The starting design is a nanobody modelled against the bacterial large ribosomal subunit protein uL13.

Target sequence: MKTAVQRKVEVIDAADAPLGRLASRAAVLLIGKHKANYAPNADAGDFVHIKNAAKIKLTGKKRQQKVYKWYTGYQGGLRTEPLKSVIAKSPAEVIKKAVKNMLPKNTFQTPRLRRLRITD

Starting nanobody, numbered sequentially along the chain: QVQLQESGGGLVQPGGSLRLSCAASGSSIRLYDMGWYRQDPGKGRELVALIEDDGKTHYAGSVKGRFTISRDNAKNTVYLEMSSLKPEDTAVYYCNAVKEVSGYGYEEFWGQGTQVTVSS

Predicted structure:
């Protein structure tokens, strides 16, 4: 009989949590490195629910001065926006991007991000 | 575009049972992970139960063994069967639908909520 992958729902409280620490912890849980049956060629990571996303903590001058950069899809379309401003508009997108940047870029990245749930 | 409508909430005595329904319209829920969250006044939403598009289920520890999530893709509906209800289960219950989209975003839709009150 084949044993199905068992996934837990892990809860992280973002209130007063530094973004990098929060994202690193979420990435470990999504990858499954905390599990005894972890294997790099299998996706046995957990669901991660981050609550209180709007209460995330900005720490240090570099974090407060950080800007987000993106392209609009047109020539000369680079845009920037302060991290503080992006957090006010969409804390979930800030956290999701931070987590994505800490995940290995392989075929498991998309399913791992699908298991990331973020609420305010 | 998915619209979600919860129903089945109400007042029930401790030890009682309720069945919540989440009717979806606009699009099929077939490719969505579906979930139930709950929220006390002044607090963030807490994940209660989650059912993946392939039918695998996951539960918060506080409701495991008492609550059952299920989906009926033909009726475009998700259910939460709640038994052995306790006063601490009192909350507004929200239905949620999530599907991965291109890039690092996802589609996420919420219902309006249904009140469950457990009191003697």
């Amino acid at each position: 009989m084949k044993t199905a992958v068992q996934r837990k729902v892990e809860v992280i409280d973002a209130a007063d949590a530094p973004l990098g620490r929060l994202a690193s912890r979420a990435a470990v849980l999504l990858i499954g490195k905390h599990k005894a049956n972890y294997a790099p060629n299998a996706d046995a990571g957990d669901f991660v629910h981050i609550k209180n996303a709007a209460k995330i903590k900005l720490t240090g001058k570099k974090r407060q001065q950080k800007v987000y950069k993106w392209y609009t899809g047109y020539q000369g379309g680079l845009r920037t926006e302060p991290l503080k401003s992006v957090i006010a508009k969409s804390p979930a997108e800030v956290i999701k991007k931070a987590v994505k940047n800490m995940l290995p870029k392989n075929t498991f990245q998309t399913p791992r991000l699908r298991r990331l749930r973020i609420t305010d | 575009q998915v619209q979600l409508q919860e129903s089945g909430g109400g007042l029930v005595q401790p030890g009682g049972s309720l069945r919540l329904s989440c009717a979806a319209s606009g699009s099929s829920i077939r490719l969505y992970d579906m979930g139930w969250y709950r929220q006390d006044p002044g607090k963030g939403r807490e994940l209660v139960a989650l059912i993946e598009d392939d039918g695998k289920t996951h539960y918060a520890g506080s409701v495991k063994g008492r609550f059952t999530i299920s989906r009926d893709n033909a009726k475009n509906t998700v259910y939460l069967e709640m038994s052995s209800l306790k006063p601490e289960d009192t909350a507004v219950y929200y239905c949620n639908a999530v599907k991965e989209v291109s890039g690092y975003g996802y589609e996420e839709f919420w219902g309006q909520g249904t009140q469950v009150t457990v009191s003697s």

The binder's D33 (CDR1) forms salt bridges with target R114 and R117, and its D53 (CDR2) also pairs with R114. The rest of CDR2 lies against target F47 and R7, while CDR3 reaches the helix bearing target K96 and K100. Framework residues Y37, L47 and W110 cover target V9, H49 and T119. All structures and binding changes here are computed, and none has been confirmed by measurement.

## Y104L+Y106R

In CDR3, Y104 rests on target K100 and hydrogen-bonds through its backbone to K96, which binder Y106 also touches. Which way does predicted binding move with Y104L+Y106R?

It hardly moves. L104 keeps only the K100 contact. R106 hydrogen-bonds to the backbone of target L116 but sits near the like charges of K96 and R117, and contacts with target T110, R114 and R117 disappear elsewhere. Gains and losses may cancel.

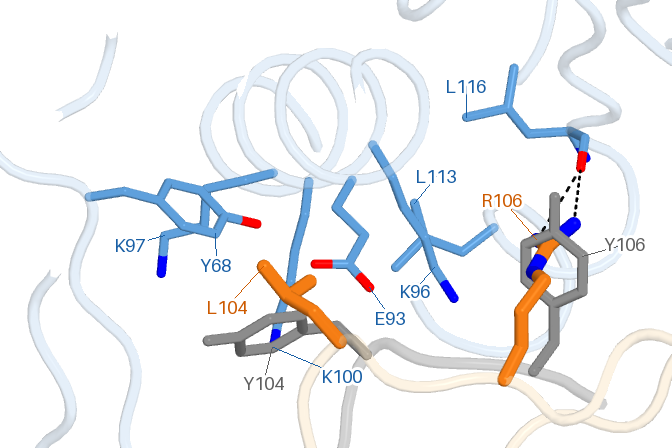
Y104L+Y106R near target K96, K100 and L116, with old side chains gray, new ones orange and target residues blue. Each close-up shows one of several predicted models, with close polar atoms joined by dashes; the description keeps to bonds found in a majority of the models.

## E100R

E100, in CDR3, lies against target T110. Does E100R leave predicted binding intact?

No, it impairs it, and the mutant has no reliable pose. Reversing the charge near target R114 could be unfavorable in this setting, though that is only an inference.

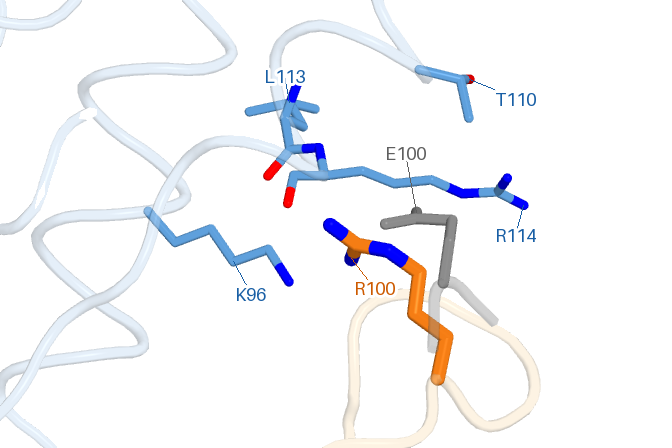
E100R beside target T110 and R114.

## D33S+N96T

Binder D33 pairs with target R114 and R117, while N96 in CDR3 only grazes R117. What is the predicted outcome of D33S+N96T?

Binding is reduced, and the model cannot place the mutant with confidence. Serine lacks the charge for either salt bridge, a plausible cause, but N96T may contribute.

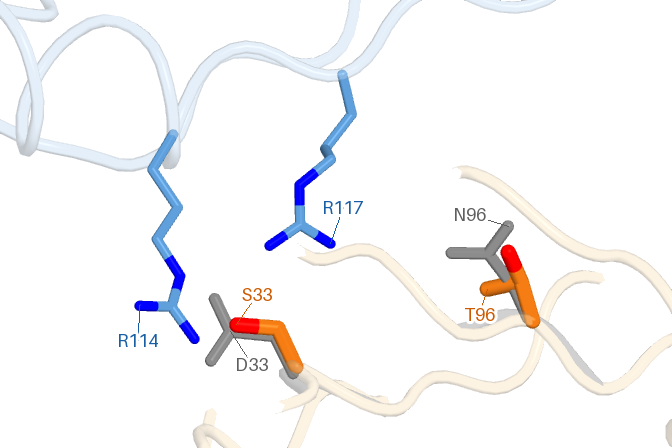
D33S+N96T laid onto the earlier pose, with target R114 and R117.

## D33N

D33N keeps roughly the shape of the aspartate that bridges target R114 and R117, without its charge. How does predicted affinity change?

It falls, and the pose becomes uncertain. This single mutation suggests that the two arginines need a negative partner and that a neutral amide cannot stand in.

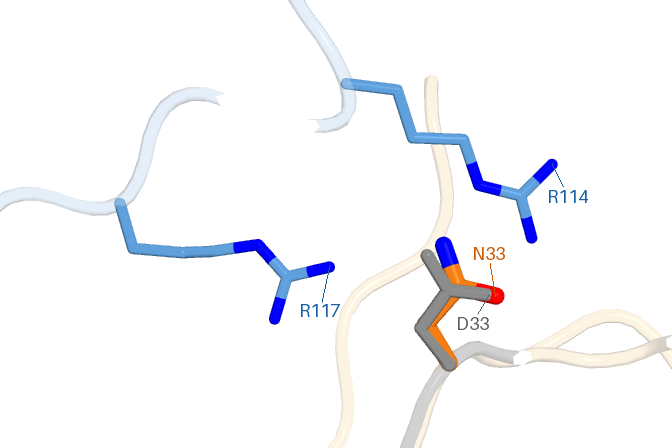
D33N laid onto the earlier pose, with target R114 and R117.

## G105S

G105 in CDR3 just brushes target K96. Is G105S predicted to be the better binder?

No, it is predicted worse, with no dependable pose. So faint a contact explains little, but the loop may need the backbone freedom of glycine.

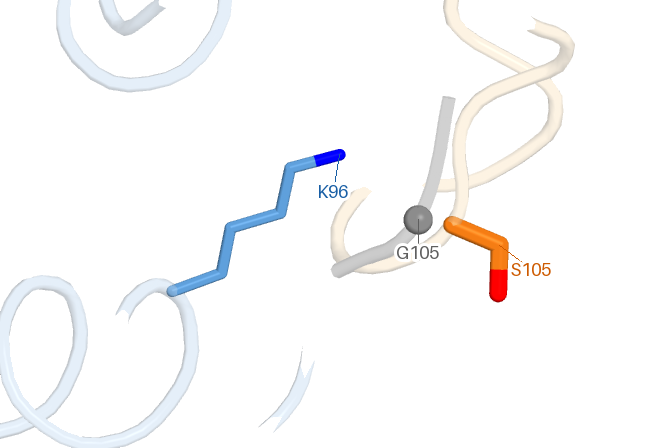
G105S beside target K96.

## G105W+Y106D

Binder G105 skims target K96, and Y106 leans on the same lysine. In which direction does G105W+Y106D send predicted binding?

Downward, and the complex is not modelled confidently. Aspartate might suit a lysine, but the mutant gives up both the glycine and the aromatic ring, and either loss could matter.

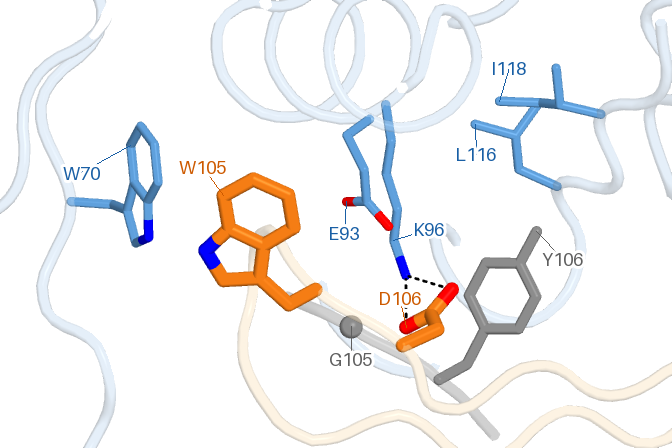
G105W+Y106D among target E93, K96, L116 and I118.

## H58R+G103D

H58 in CDR2 touches target R7 and F47 and hydrogen-bonds to the R7 backbone. G103 in CDR3 barely reaches target K100. Is binding expected to survive H58R+G103D intact?

No, it is expected to suffer, and no clear pose emerges. Arginine could be repelled by target R7 and K8, though the glycine substitution might equally be responsible.

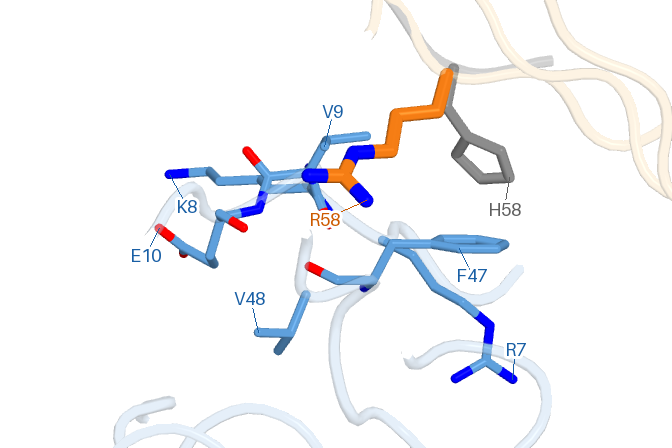
H58R laid onto the earlier pose, near target R7, K8 and F47.

## Y32W

Y32 in CDR1 has only a glancing contact with target R114. What does Y32W do to computed binding?

It makes no meaningful difference. Tryptophan stays just as peripheral, although binder Y106 now touches R114. A larger ring seems to have little to grip here.

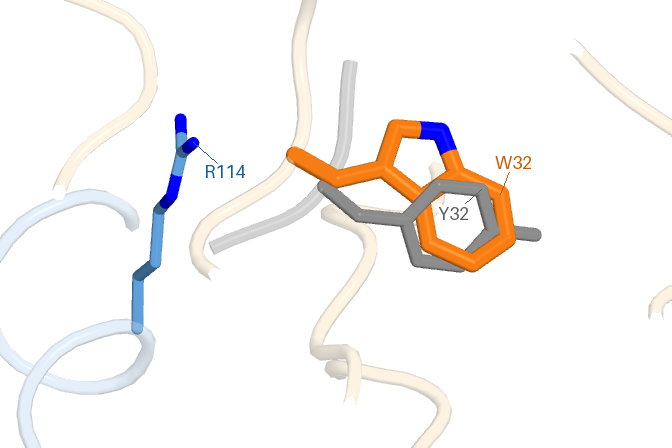
Y32W near target R114.

## D33Y

D33Y puts an aromatic ring in place of the binder's salt bridges to target R114 and R117. What happens to predicted affinity?

It drops, with no trustworthy pose. Rings can stack on arginine, but tyrosine, like asparagine, apparently cannot make up for the missing charge.

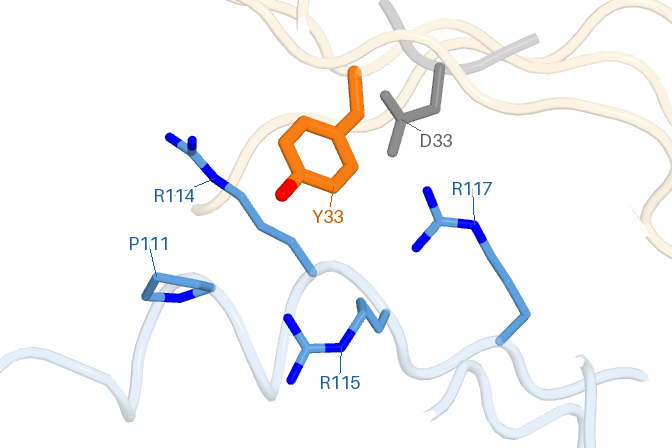
D33Y beside target R114 and R117.

## G103D

Binder G103, at the edge of contact with target K100, now changes alone. Is G103D predicted to bind better?

No, it is predicted to bind worse, and its placement is uncertain. The contacts do not explain this, though this version of the loop may depend on glycine's flexibility.

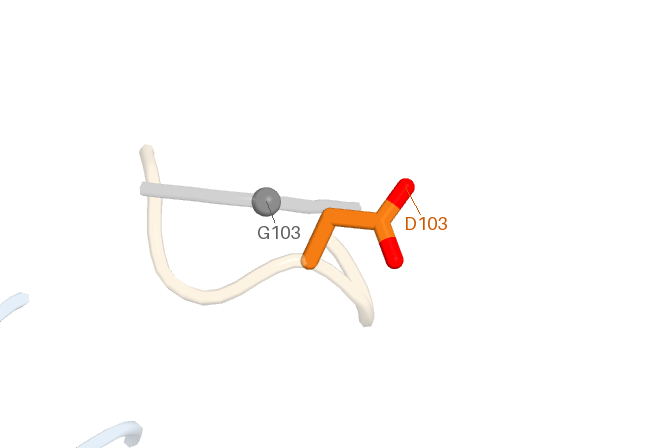
G103D laid onto the earlier pose, with no target residue close enough to draw.

## L50W+V98D

L50 in CDR2 sits against target F47, and V98 in CDR3 against target R117. Which way does L50W+V98D shift predicted binding?

It deteriorates, leaving no convincing pose. Tryptophan may crowd F47, or aspartate may be a poor substitute for valine's nonpolar contact. The two effects cannot be separated.

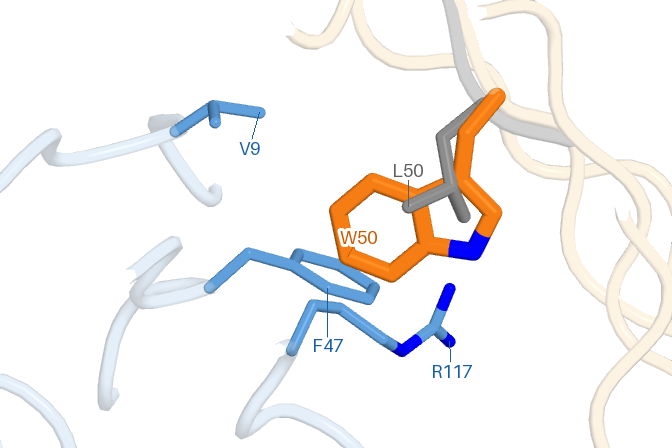
L50W laid onto the earlier pose, with target V9, F47 and R117.

## L31F

L31 in CDR1 hydrogen-bonds through its backbone to target R114. Does L31F preserve predicted binding?

Yes, it is essentially untouched. The bond remains, and binder E100 picks up a contact with R114. A backbone interaction probably cares little which of these side chains is attached.

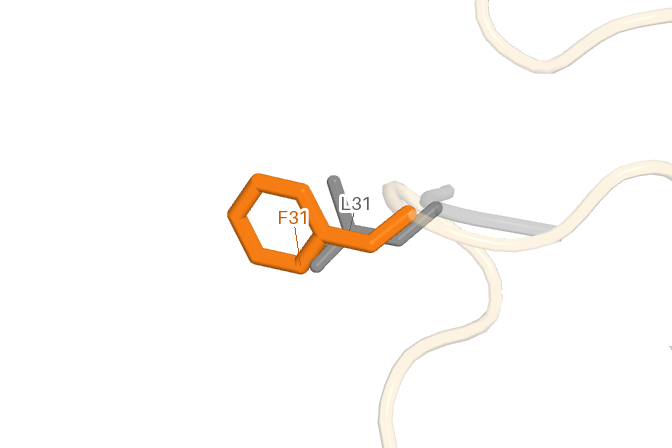
L31F, with no target residue close enough to draw.

## H58T+Y104D

Binder H58 contacts target F47 and R7, including the R7 backbone. Binder Y104 lies on target K100, with a backbone hydrogen bond to K96. What is the computed outcome of H58T+Y104D?

It is an improvement, and this mutant becomes the best design so far. Both hydrogen bonds go, but T58 fits against target K8 and F47, and D104 forms a salt bridge with target K100. An acid suits this lysine-rich helix, although neither mutation can be credited alone.

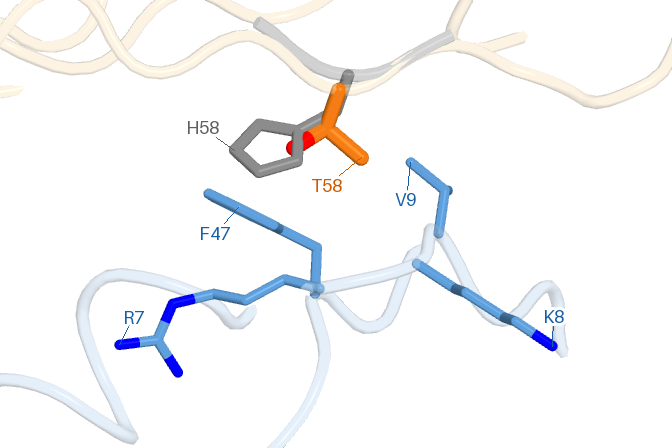
H58T among target R7, K8, V9 and F47.

## L50P

L50P replaces the binder leucine that rests on target F47. How does predicted affinity respond?

It rises sharply, and L50P is carried forward. Proline keeps the F47 contact, and binder T58 now also touches target R7. The compact, rigid ring may let CDR2 settle more snugly, though one added contact hardly explains so large a gain.

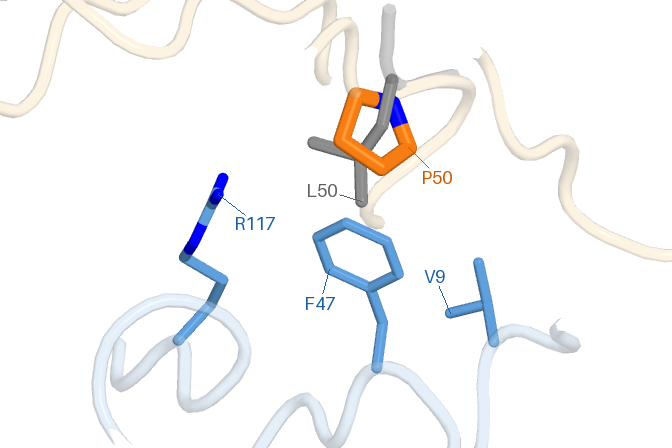
L50P near target V9, F47 and R117.

## D33T+P50L

Binder D33 still bridges target R114 and R117, and P50 touches target F47. Is D33T+P50L predicted to beat the best design so far?

No, it is predicted far worse, without a credible pose. It undoes the favorable proline and again removes the charge at position 33, so both mutations probably cost something.

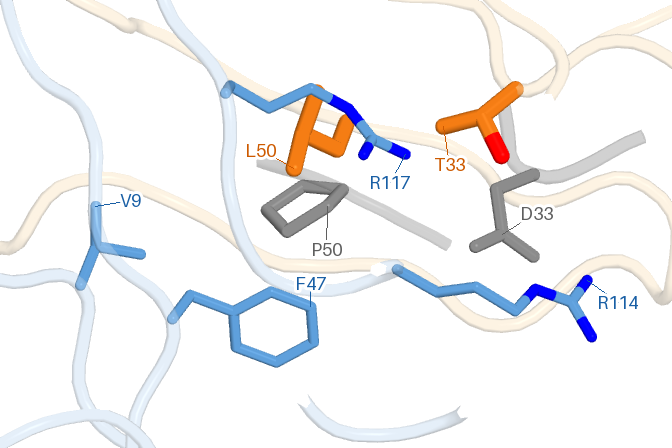
D33T+P50L with target V9, F47, R114 and R117.

## T58W+D104L

Binder T58 touches target R7, K8 and F47, while D104 pairs with target K100. Where does T58W+D104L take predicted binding?

It stays about level, and the mutations are not kept. W58 spreads onto target D46 and R115, and binder Y59 gains a backbone hydrogen bond with target V9. L104 trades the salt bridge for contacts with target K96 and K97, and binder E52 leaves F47. Broader packing may simply offset these losses.

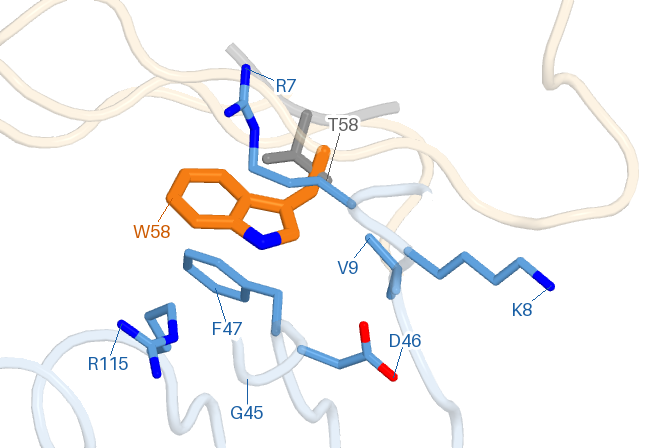
T58W near target R7, K8, D46, F47 and R115.

## T58P+Y106W

Binder T58 lies against target R7, K8 and F47, and Y106 now only grazes target K96. Does predicted binding withstand T58P+Y106W?

No, it is badly impaired. W106 contacts target E93 and K96, and binder M34 gains a backbone hydrogen bond to target R117, but P58 loses K8 and binder D33 loses its bridge to R117. Proline may distort the CDR2 strand, or tryptophan may shift the fit.

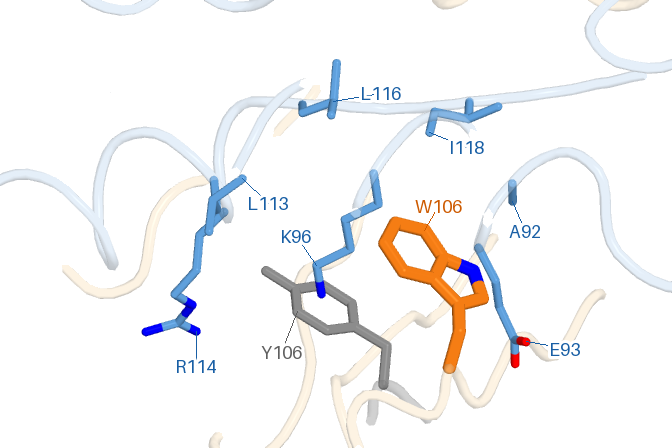
Y106W among target A92, E93, K96 and I118.

## T57A+E100R

T57 in CDR2 has no steady target contact, and binder E100 now only brushes target T110 and R114. What does T57A+E100R mean for predicted binding?

It improves, making this the best design so far. A57 stays off the target, while R100 packs against target R114 despite their like charges. Binder G105 gains a backbone hydrogen bond to target K96, and Y106 touches target A92 and hydrogen-bonds to the I118 backbone.

A resettled CDR3 may outweigh the accompanying loss of the bridge from binder D33 to target R117. Since E100R alone was unfavorable in the starting design, the gain may depend on T57A or on the mutations kept since.

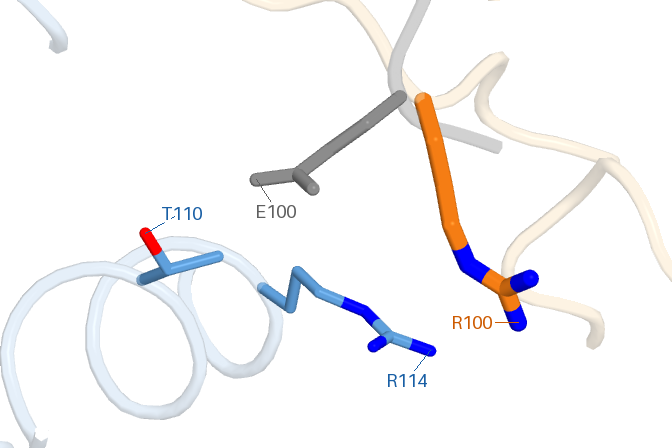
E100R beside target T110 and R114.

## E52M+G103D

E52 in CDR2 now forms a salt bridge with target R7 and touches F47. Binder G103 makes a backbone hydrogen bond to target K96. How does predicted affinity fare with E52M+G103D?

It holds steady, so the best design so far stands. M52 gives up the bridge but contacts target F47 and R114. D103 pairs with target K100, while CDR3 loses backbone bonds to target K96 and its contact with A92. These exchanges seem to balance, and the earlier penalty for G103D may depend on its surroundings.

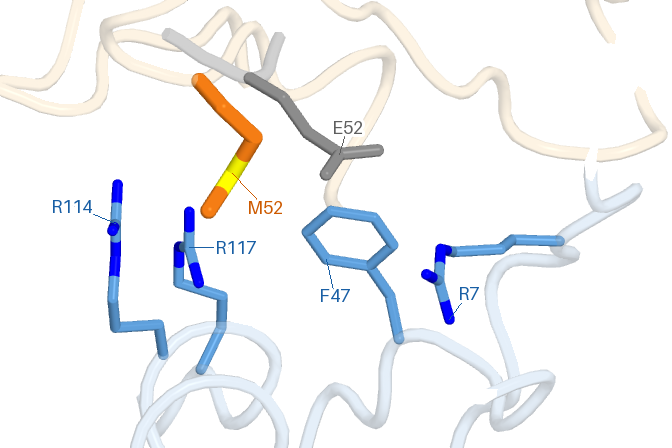
E52M near target R7, F47 and R114.

## What the target wants

The best design overall carries L50P+T57A+H58T+E100R+Y104D. It is predicted to bind far better than the start, with a confidently modelled interface.

Final sequence: QVQLQESGGGLVQPGGSLRLSCAASGSSIRLYDMGWYRQDPGKGRELVAPIEDDGKATYAGSVKGRFTISRDNAKNTVYLEMSSLKPEDTAVYYCNAVKRVSGDGYEEFWGQGTQVTVSS

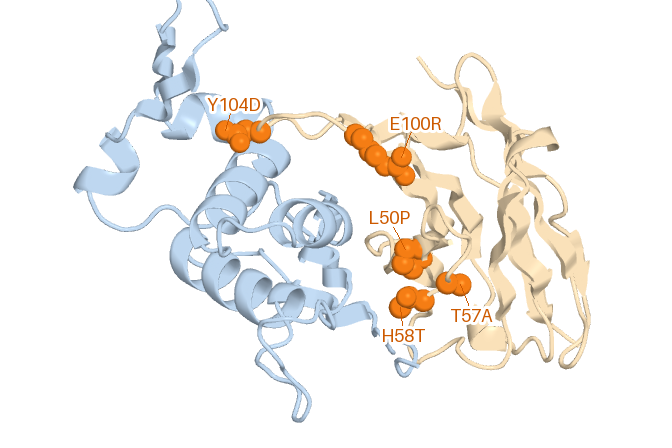
The final complex, with the target pale blue, the binder pale orange and the changed side chains as orange spheres.

The predictions favor acidic side chains placed against this target's basic ones. Binder D33 and D53 meet target R114, E52 meets R7, and D104 meets K97 and K100. The case is strongest for D33, as every mutant that replaces it fares worse. Charge is not a complete guide, however, since the final design holds R100 against target R114.

Around target V9 and F47, the predictions favor compact proline at binder position 50, the clearest single gain, with threonine at 58 also reaching target R7 and K8. The untested framework residues Y37, L47 and W110 supply aromatic and nonpolar cover for target V9, H49 and T119. In CDR3, they favor keeping G105 next to target K96, while Y106 reaches target A92 and I118.

The changes to avoid are a neutral residue at binder position 33 and a side chain at 105. Tryptophan at 50, arginine or proline at 58, and aspartate or tryptophan at 106 are suspect, though each appears only alongside another mutation. Larger rings at 31 and 32 bring no predicted benefit.